Designing a nanobody against an MJ1316 domain protein

The target is the MJ1316 RNA cyclic group end recognition domain-containing protein from Pontiella.

Target sequence, possibly a single domain of the protein: METIQQLLNRIRWDENFGRGDFTVGIYDRVKDAVEFQPLENLKQENGNHFSFTVCMEGEIVTIPFHRIRAVRKNGETIWQR

Starting nanobody, numbered sequentially along its chain: QVQLVESGGGLVQAGDSLRLSCAASGRTLSDYDMAWFRQAPGKEREFVAAIDSGGGLTYYADSVRGRFTISKDNAKNTVNLRMNSLKSEDTAIYYCAAISSSGNRLRISERDLDYWGQGTQVTVSS

This is the structural model for those sequences.
């Protein structure tokens, strides 16, 4: 099975596979729940391949990649752990 | 402005190796994620390989993984693609592209591919 990093790079660089609407299920430890965000909302700090940032309720939050639990393409789960 | 010029293409036999080079001018490549794409006649352009701005992370299309190697030479301000075990299906025009890392989005749009070279032809005969 692809790692999350391999999948995200595939989405980023493969123009055919990367077409569509992608959402990322992120585990929120405080809520003990997985919450989905559009992939477009995630940014990666230069040189940092262990975490990403996302804007949540007007606040920029740094989240480790291992918090990603699922990825959906056009509503269909294509990756989960 | 960044200008990109590819070189190193040519006509080779299946099983041969080639090394493509992409020279950048105007700005240093340390600010850009760099990628190689290719386009065969009658087909859509497809991704080949990418390297991050820092040069430590690489990613390859499945069709070339294990055969192609992307690398960066910051002193020469170039990105290289070493292509081993070439196959006829590798025949294409190969393009170098740069993406500004200032946005740092995980999802790339067409607007994020800031600069493209004019391409270099690779032809692999069997």
């Amino acid at each position: 099975m692809e790692t999350i990093q391999q999948l995200l790079n595939r989405i980023r660089w493969d123009e055919n596979f990367g077409r569509g609407d992608f959402t990322v299920g992120i585990y929120d430890r405080v809520k003990d729940a997985v919450e989905f965000q559009p992939l477009e909302n995630l940014k990666q700090e230069n040189g940092n391949h262990f975490s990403f940032t996302v804007c949540m309720e007007g606040e920029i939050v740094t989240i480790p990649f291992h918090r990603i639990r699922a990825v959906r393409k056009n509503g269909e789960t294509i990756w989960q752990r | 402005q960044v200008q990109l010029v590819e070189s190193g293409g040519g006509l080779v036999q299946a099983g041969d190796s080639l090394r493509l080079s992409c020279a950048a001018s105007g700005r240093t490549l340390s600010d850009y994620d760099m990628a190689w794409f290719r386009q065969a006649p009658g087909k859509e352009r497809e991704f080949v390989a990418a390297i991050d701005s820092g040069g430590g992370l690489t990613y390859y299309a499945d069709s070339v993984r294990g055969r192609f190697t992307i690398s960066k030479d910051n002193a020469k301000n170039t990105v290289n693609l070493r292509m081993n075990s070439l196959k006829s299906e590798d025949t294409a025009i190969y393009y170098c592209a740069a993406i500004s890392s200032s946005g740092n989005r995980l999802r790339i749009s067409e607007r994020d591919l800031d600069y493209w070279g004019q391409g270099t032809q690779v032809t692999v005969s069997s």

Every structure and outcome here is a computed prediction, and none has been confirmed by experiment.

1. The D33→Y variant is predicted to bind less tightly than the starting design, which remains the current lead. Binder D33, in CDR1, forms a salt bridge with target R12 and rests against target W13. With tyrosine there, the complex has no reliable modelled arrangement. Losing the charge pair or adding a bulky ring could be responsible.

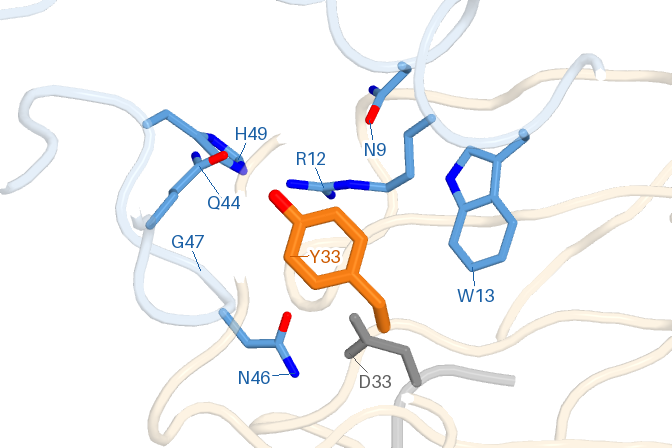
D33→Y near target R12, W13 and N46, with the old side chain gray, the new one orange and target residues blue. Only one of the repeated predictions is pictured each time, with dashes for its possible hydrogen bonds; a bond that most other predictions lack is treated as absent in the text.

2. The modelled interface after N104→R + L106→F is plausibly more stable, and this variant becomes the current lead. In CDR3, binder position 104 keeps its backbone hydrogen bond with target Q44. L106 touched target L42, Q44 and F65; phenylalanine also reaches L8, L39, K43 and F52, and trades a backbone bond to L42 for one to R12. The ring may fill this largely hydrophobic patch better, though the two swaps cannot be credited separately.

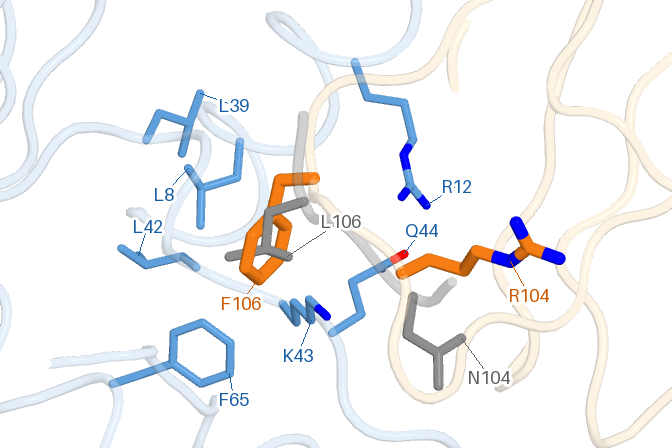
N104→R + L106→F among target L8, R12, L39, L42, Q44 and F65.

3. Against the target, the A35→V variant is predicted to perform far worse than the current lead. Binder A35, in CDR1, lies against target W13. Valine leaves the binder without a dependable placement, so crowding is only an inference: its two extra methyl groups may take space the tryptophan needs.

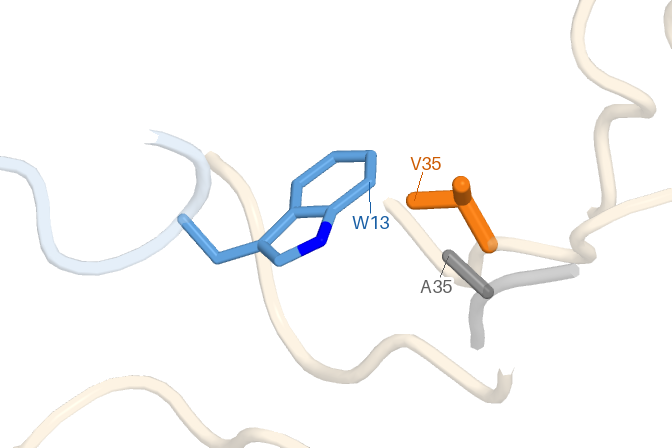
A35→V beside target W13.

4. The S53→Q variant loses a great deal of predicted affinity. Binder S53, in CDR2, only grazes target N46 and G47, and with glutamine the modelled docking becomes uncertain. Such light contacts explain little, though a longer side chain may not fit here.

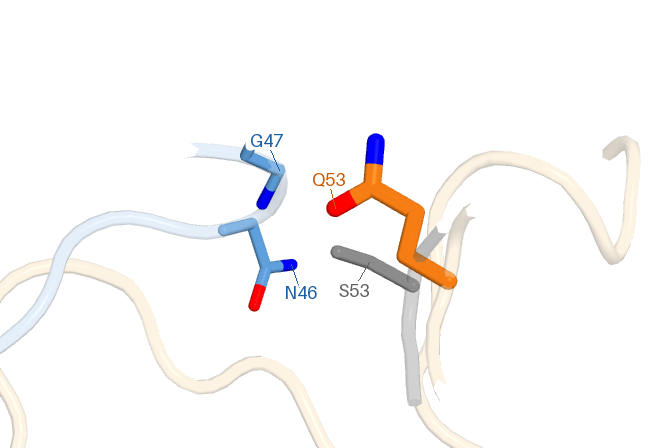
S53→Q near target N46 and G47.

5. The R107→Q variant is predicted to bind more tightly and becomes the current lead. In CDR3, arginine formed a salt bridge with target E40, touched F22 and hydrogen-bonded to the G20 backbone. Glutamine gives up the salt bridge, keeps the other contacts, and adds packing against target I11 and a bond to the G18 backbone. A shorter, neutral amide seems to suit this glycine-containing loop well enough to outweigh the lost charge pair.

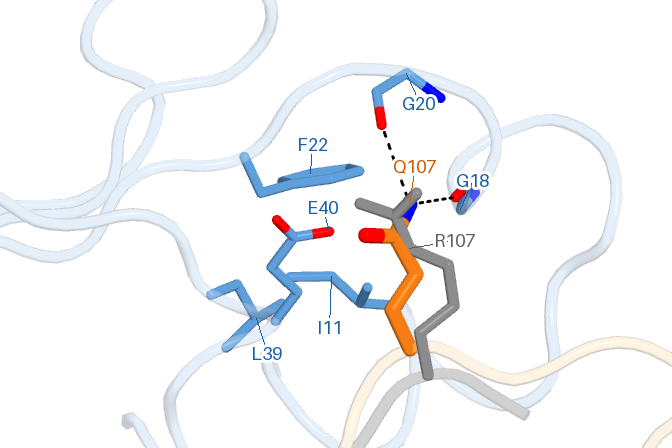
R107→Q with target I11, G18, G20, F22 and E40.

6. The modelled interface after G103→K is plausibly less stable, so the swap is dropped. Binder G103, in CDR3, shares a backbone hydrogen bond with target Q44, whereas lysine finds no lasting partner. The binder's CDR2 also loses hydrogen bonds to target G47 and N9. Lysine appears to offer little in return, and its positive charge may be unwelcome near target K43.

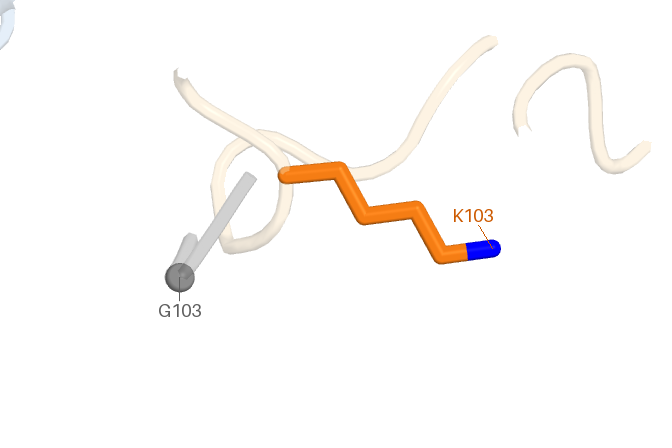
G103→K, with the old binder laid onto the new pose and no target residue close enough to be drawn.

7. Against the target, the S101→A variant is predicted to perform better, and it becomes the current lead. In CDR3, the serine's hydrogen bond to target N46 gives way to simple packing by alanine. Elsewhere, binder framework residue F47 gains contact with target E15, including a backbone hydrogen bond. The hydroxyl seems dispensable, perhaps because a small methyl group sits against N46 without needing a polar partner.

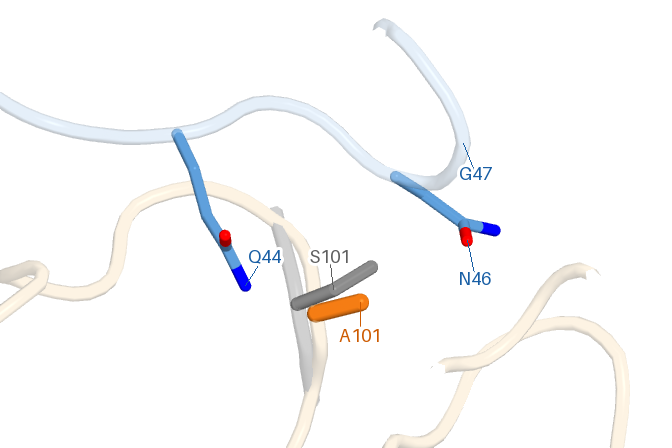
S101→A near target Q44, N46 and G47.

8. The G103→K + F106→W variant loses much of its predicted affinity. Lysine again forfeits the backbone bond with target Q44. Tryptophan keeps most of the hydrophobic patch and bonds to the target L42 backbone, but loses K43 and F52, while binder D33 loses its salt bridge with target R12. The larger ring may distort the fit, but lysine was already harmful in an earlier lead, so the blame cannot be put on tryptophan alone.

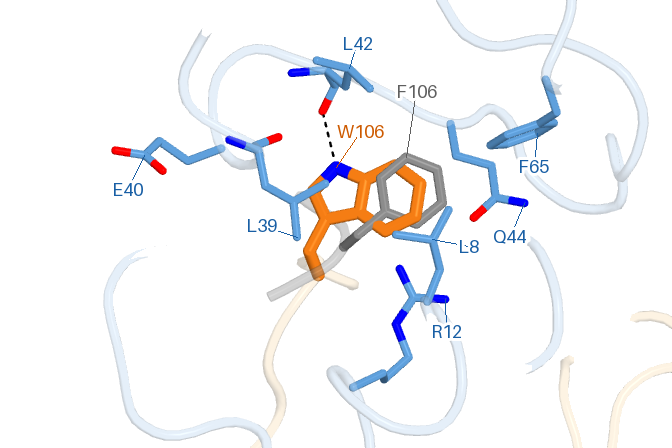
F106→W among target L8, R12, L39, L42, Q44 and F65.

9. The F106→L + I108→L variant is predicted to bind less tightly than the current lead. Leucine at binder position 106 regains the backbone bond with target L42 but no longer reaches L8, K43 or F52. At 108, also in CDR3, leucine touches target R12 and W13 as isoleucine did. Thinner packing at 106 is a reasonable explanation, although neither swap is tested alone.

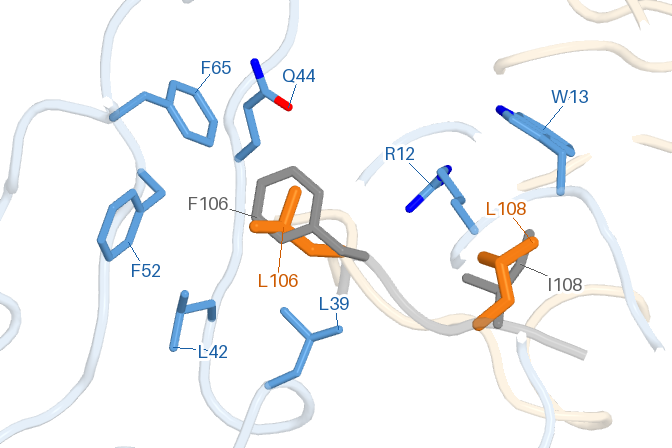
F106→L + I108→L with target R12, W13, L39, L42, F52 and F65.

10. The modelled interface after Y59→F is plausibly far less stable. Binder Y59, in CDR2, lies against target R10, W13 and D14 and hydrogen-bonds to D14. Phenylalanine keeps R10 and W13 and picks up N9, but loses D14; binder F47 also loses target E15. The ring alone seems insufficient, and the hydroxyl may help seat the binder where the target helix gives way to a loop.

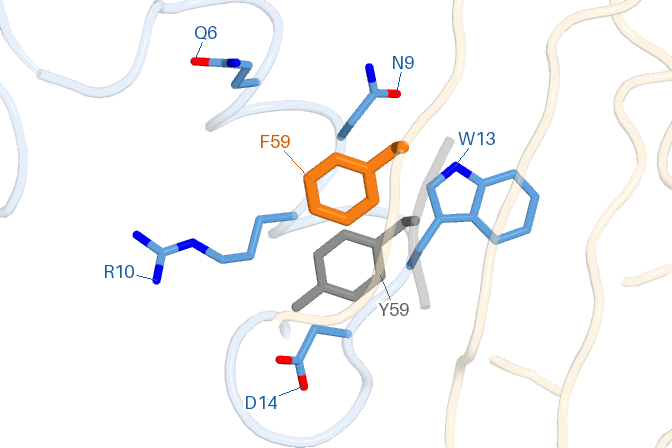
Y59→F with target N9, R10, W13 and D14.

11. Against the target, the G103→E variant is predicted to perform better, making it the current lead. Like lysine, glutamate loses the backbone bond with target Q44, but it settles against target K43. Binder A101 gains a backbone bond with target N46, and binder R104 now touches target R12, though some CDR1 and CDR2 hydrogen bonds disappear. The contrast with lysine suggests that negative charge suits the neighborhood of K43, even without a modelled salt bridge.

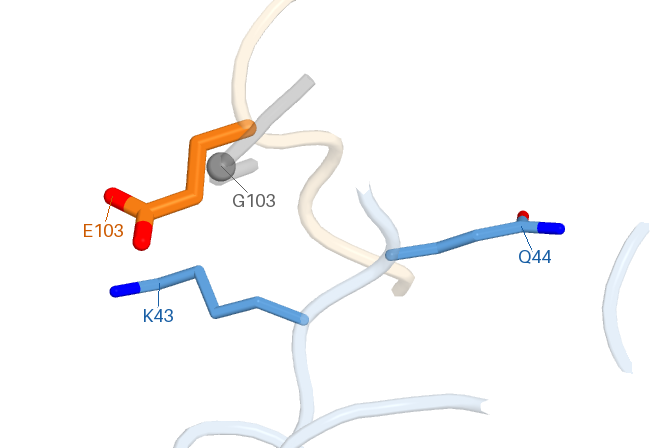
G103→E beside target K43 and Q44.

12. The R104→L variant suffers a large loss of predicted affinity. Binder R104 lies against target R12 and Q44, bonding to Q44 both through the backbone and through a further hydrogen bond. Leucine keeps the R12 contact but holds Q44 only by the backbone. Removing the positive charge beside R12 might seem helpful, yet the polar grip on Q44 appears to matter more.

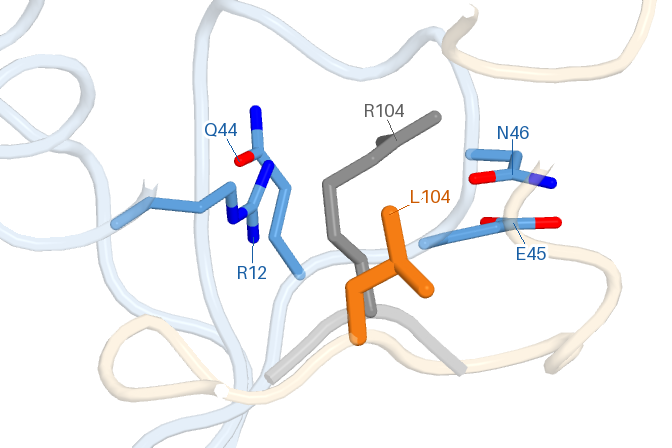
R104→L near target R12, Q44 and N46.

13. The A101→K variant is predicted to bind far less tightly than the current lead. Alanine nestles against target N46 and shares a backbone bond with it; lysine merely brushes it. Binder E103 also loses target K43, and binder R104 loses its extra bond to target Q44. A long, charged side chain probably unsettles this stretch of CDR3, where the smaller serine and alanine both fit.

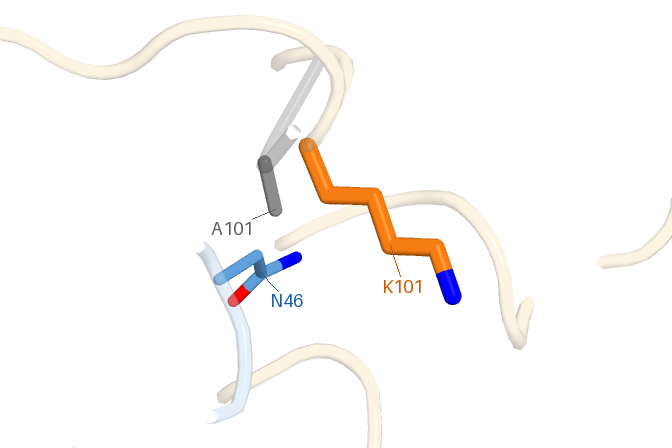
A101→K beside target N46.

14. The modelled interface after D31→E is plausibly as stable as before, and the current lead keeps D31. Either acid at this CDR1 position makes only glancing contact with target N46. Adding a methylene while preserving the charge probably matters little at the edge of the interface.

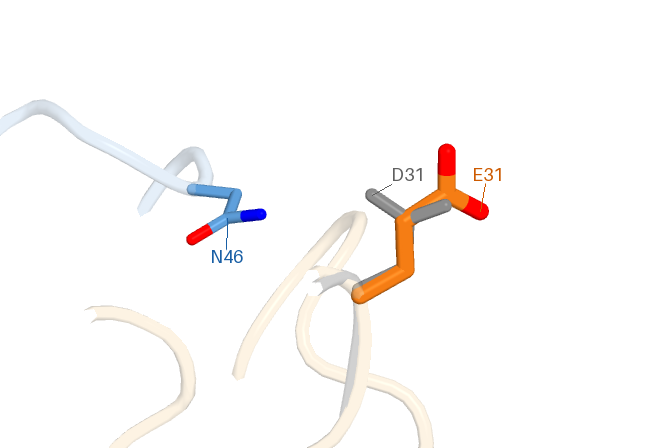
D31→E near target N46.

15. Against the target, the D33→K + F106→I variant is predicted to perform far worse. Lysine touches target N46 but replaces the salt bridge to target R12 with a pair of like charges. Isoleucine loses target K43 and F65, and the whole binder shifts. Repulsion and a less well filled hydrophobic patch could both contribute, and their shares cannot be separated.

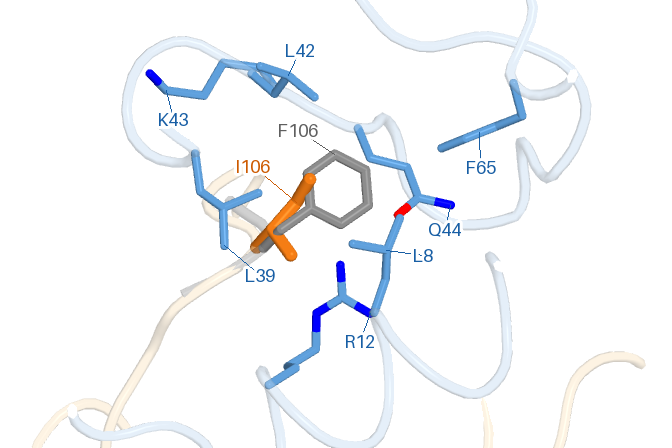
F106→I among target L8, L39, L42, K43, Q44 and F65.

16. The R104→K variant loses predicted affinity by a wide margin. Lysine preserves the charge, the packing against target R12 and Q44, and the backbone bond. Like leucine, however, it lacks the additional hydrogen bond to Q44, and binder R105 loses its backbone bond to target R12. Arginine's reach and guanidinium group therefore seem to supply something that positive charge alone cannot.

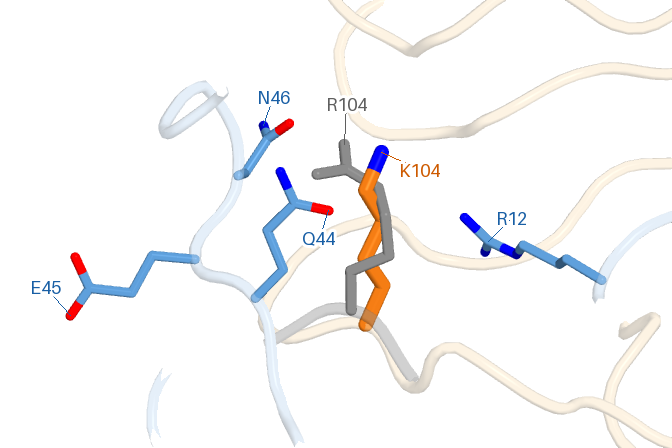
R104→K near target R12, Q44 and N46.

17. The Y59→N variant is predicted to bind far less tightly. In the current lead, tyrosine covers target R10 and W13, though it no longer bonds to D14. Asparagine touches only target N9, and the binder's CDR3 loses contacts with target N46, K43 and R12. Since phenylalanine also fared badly, the position seems to need both ring and hydroxyl, although these contacts leave the hydroxyl's role unclear.

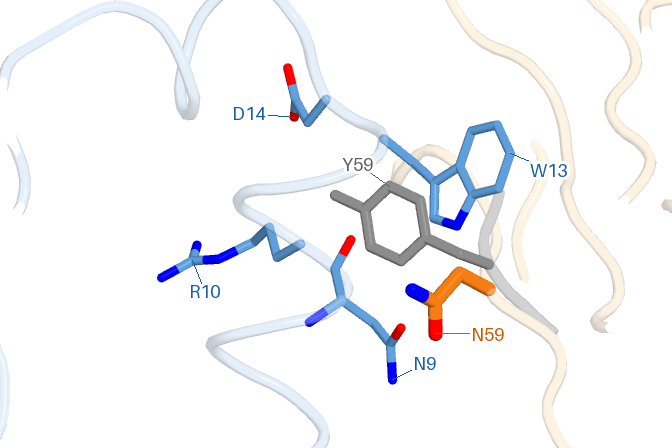
Y59→N with target N9, R10, W13 and D14.

18. The modelled interface after T58→L is plausibly less stable, so the swap is dropped. Binder T58, in CDR2, hydrogen-bonds to target N9 through its backbone, while leucine scarcely reaches N9. Leucine has the same backbone groups, so the effect is probably indirect, perhaps a change in local conformation.

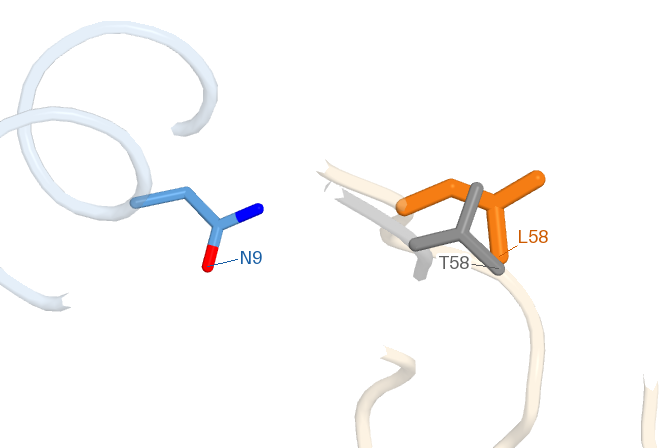
T58→L near target N9.

The best design overall is the lead from variant 11, carrying S101→A + G103→E + N104→R + L106→F + R107→Q, all in CDR3. It is predicted to bind far better than the starting design, with a confidently modelled interface.

Final sequence: QVQLVESGGGLVQAGDSLRLSCAASGRTLSDYDMAWFRQAPGKEREFVAAIDSGGGLTYYADSVRGRFTISKDNAKNTVNLRMNSLKSEDTAIYYCAAISASERRFQISERDLDYWGQGTQVTVSS

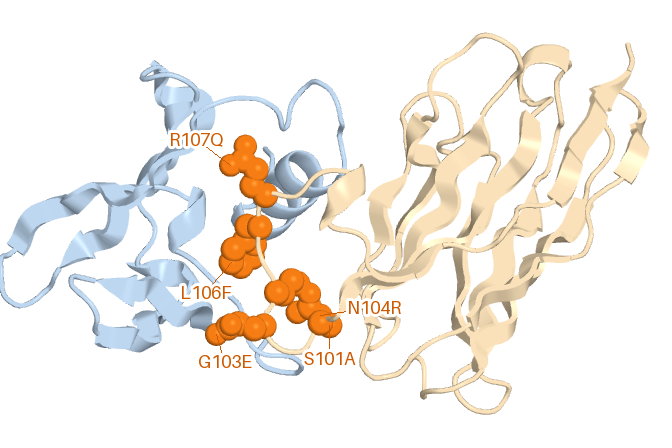
The final complex, with the target pale blue, the binder pale orange and the side chains that differ from the start as orange spheres.

The predictions favor a binder that holds both the target helix around R12 and W13 and the loop from L42 to N46. At the helix, they favor aspartate at binder position 33 to pair with R12, a small alanine at 35 and tyrosine at 59. Binder F47, A50 and I108 complete the nonpolar surroundings of target W13, and the backbone of binder T58 holds target N9.

Along the loop, they favor a small residue at binder position 101 against target N46, glutamate at 103 beside K43, and arginine at 104 to grip Q44. Phenylalanine at 106 appears best suited to target L8, L39, L42 and F65, though it was only ever changed alongside another residue. At 107, neutral glutamine is favored for the target backbone at G18 and G20.

The predictions argue against added bulk at binder positions 35, 53 and 101, lysine at 103, leucine at 58, and removing the acid at 33. Even conservative swaps are disfavored at 59 and 104, where the particular shapes and polar groups of tyrosine and arginine seem to count.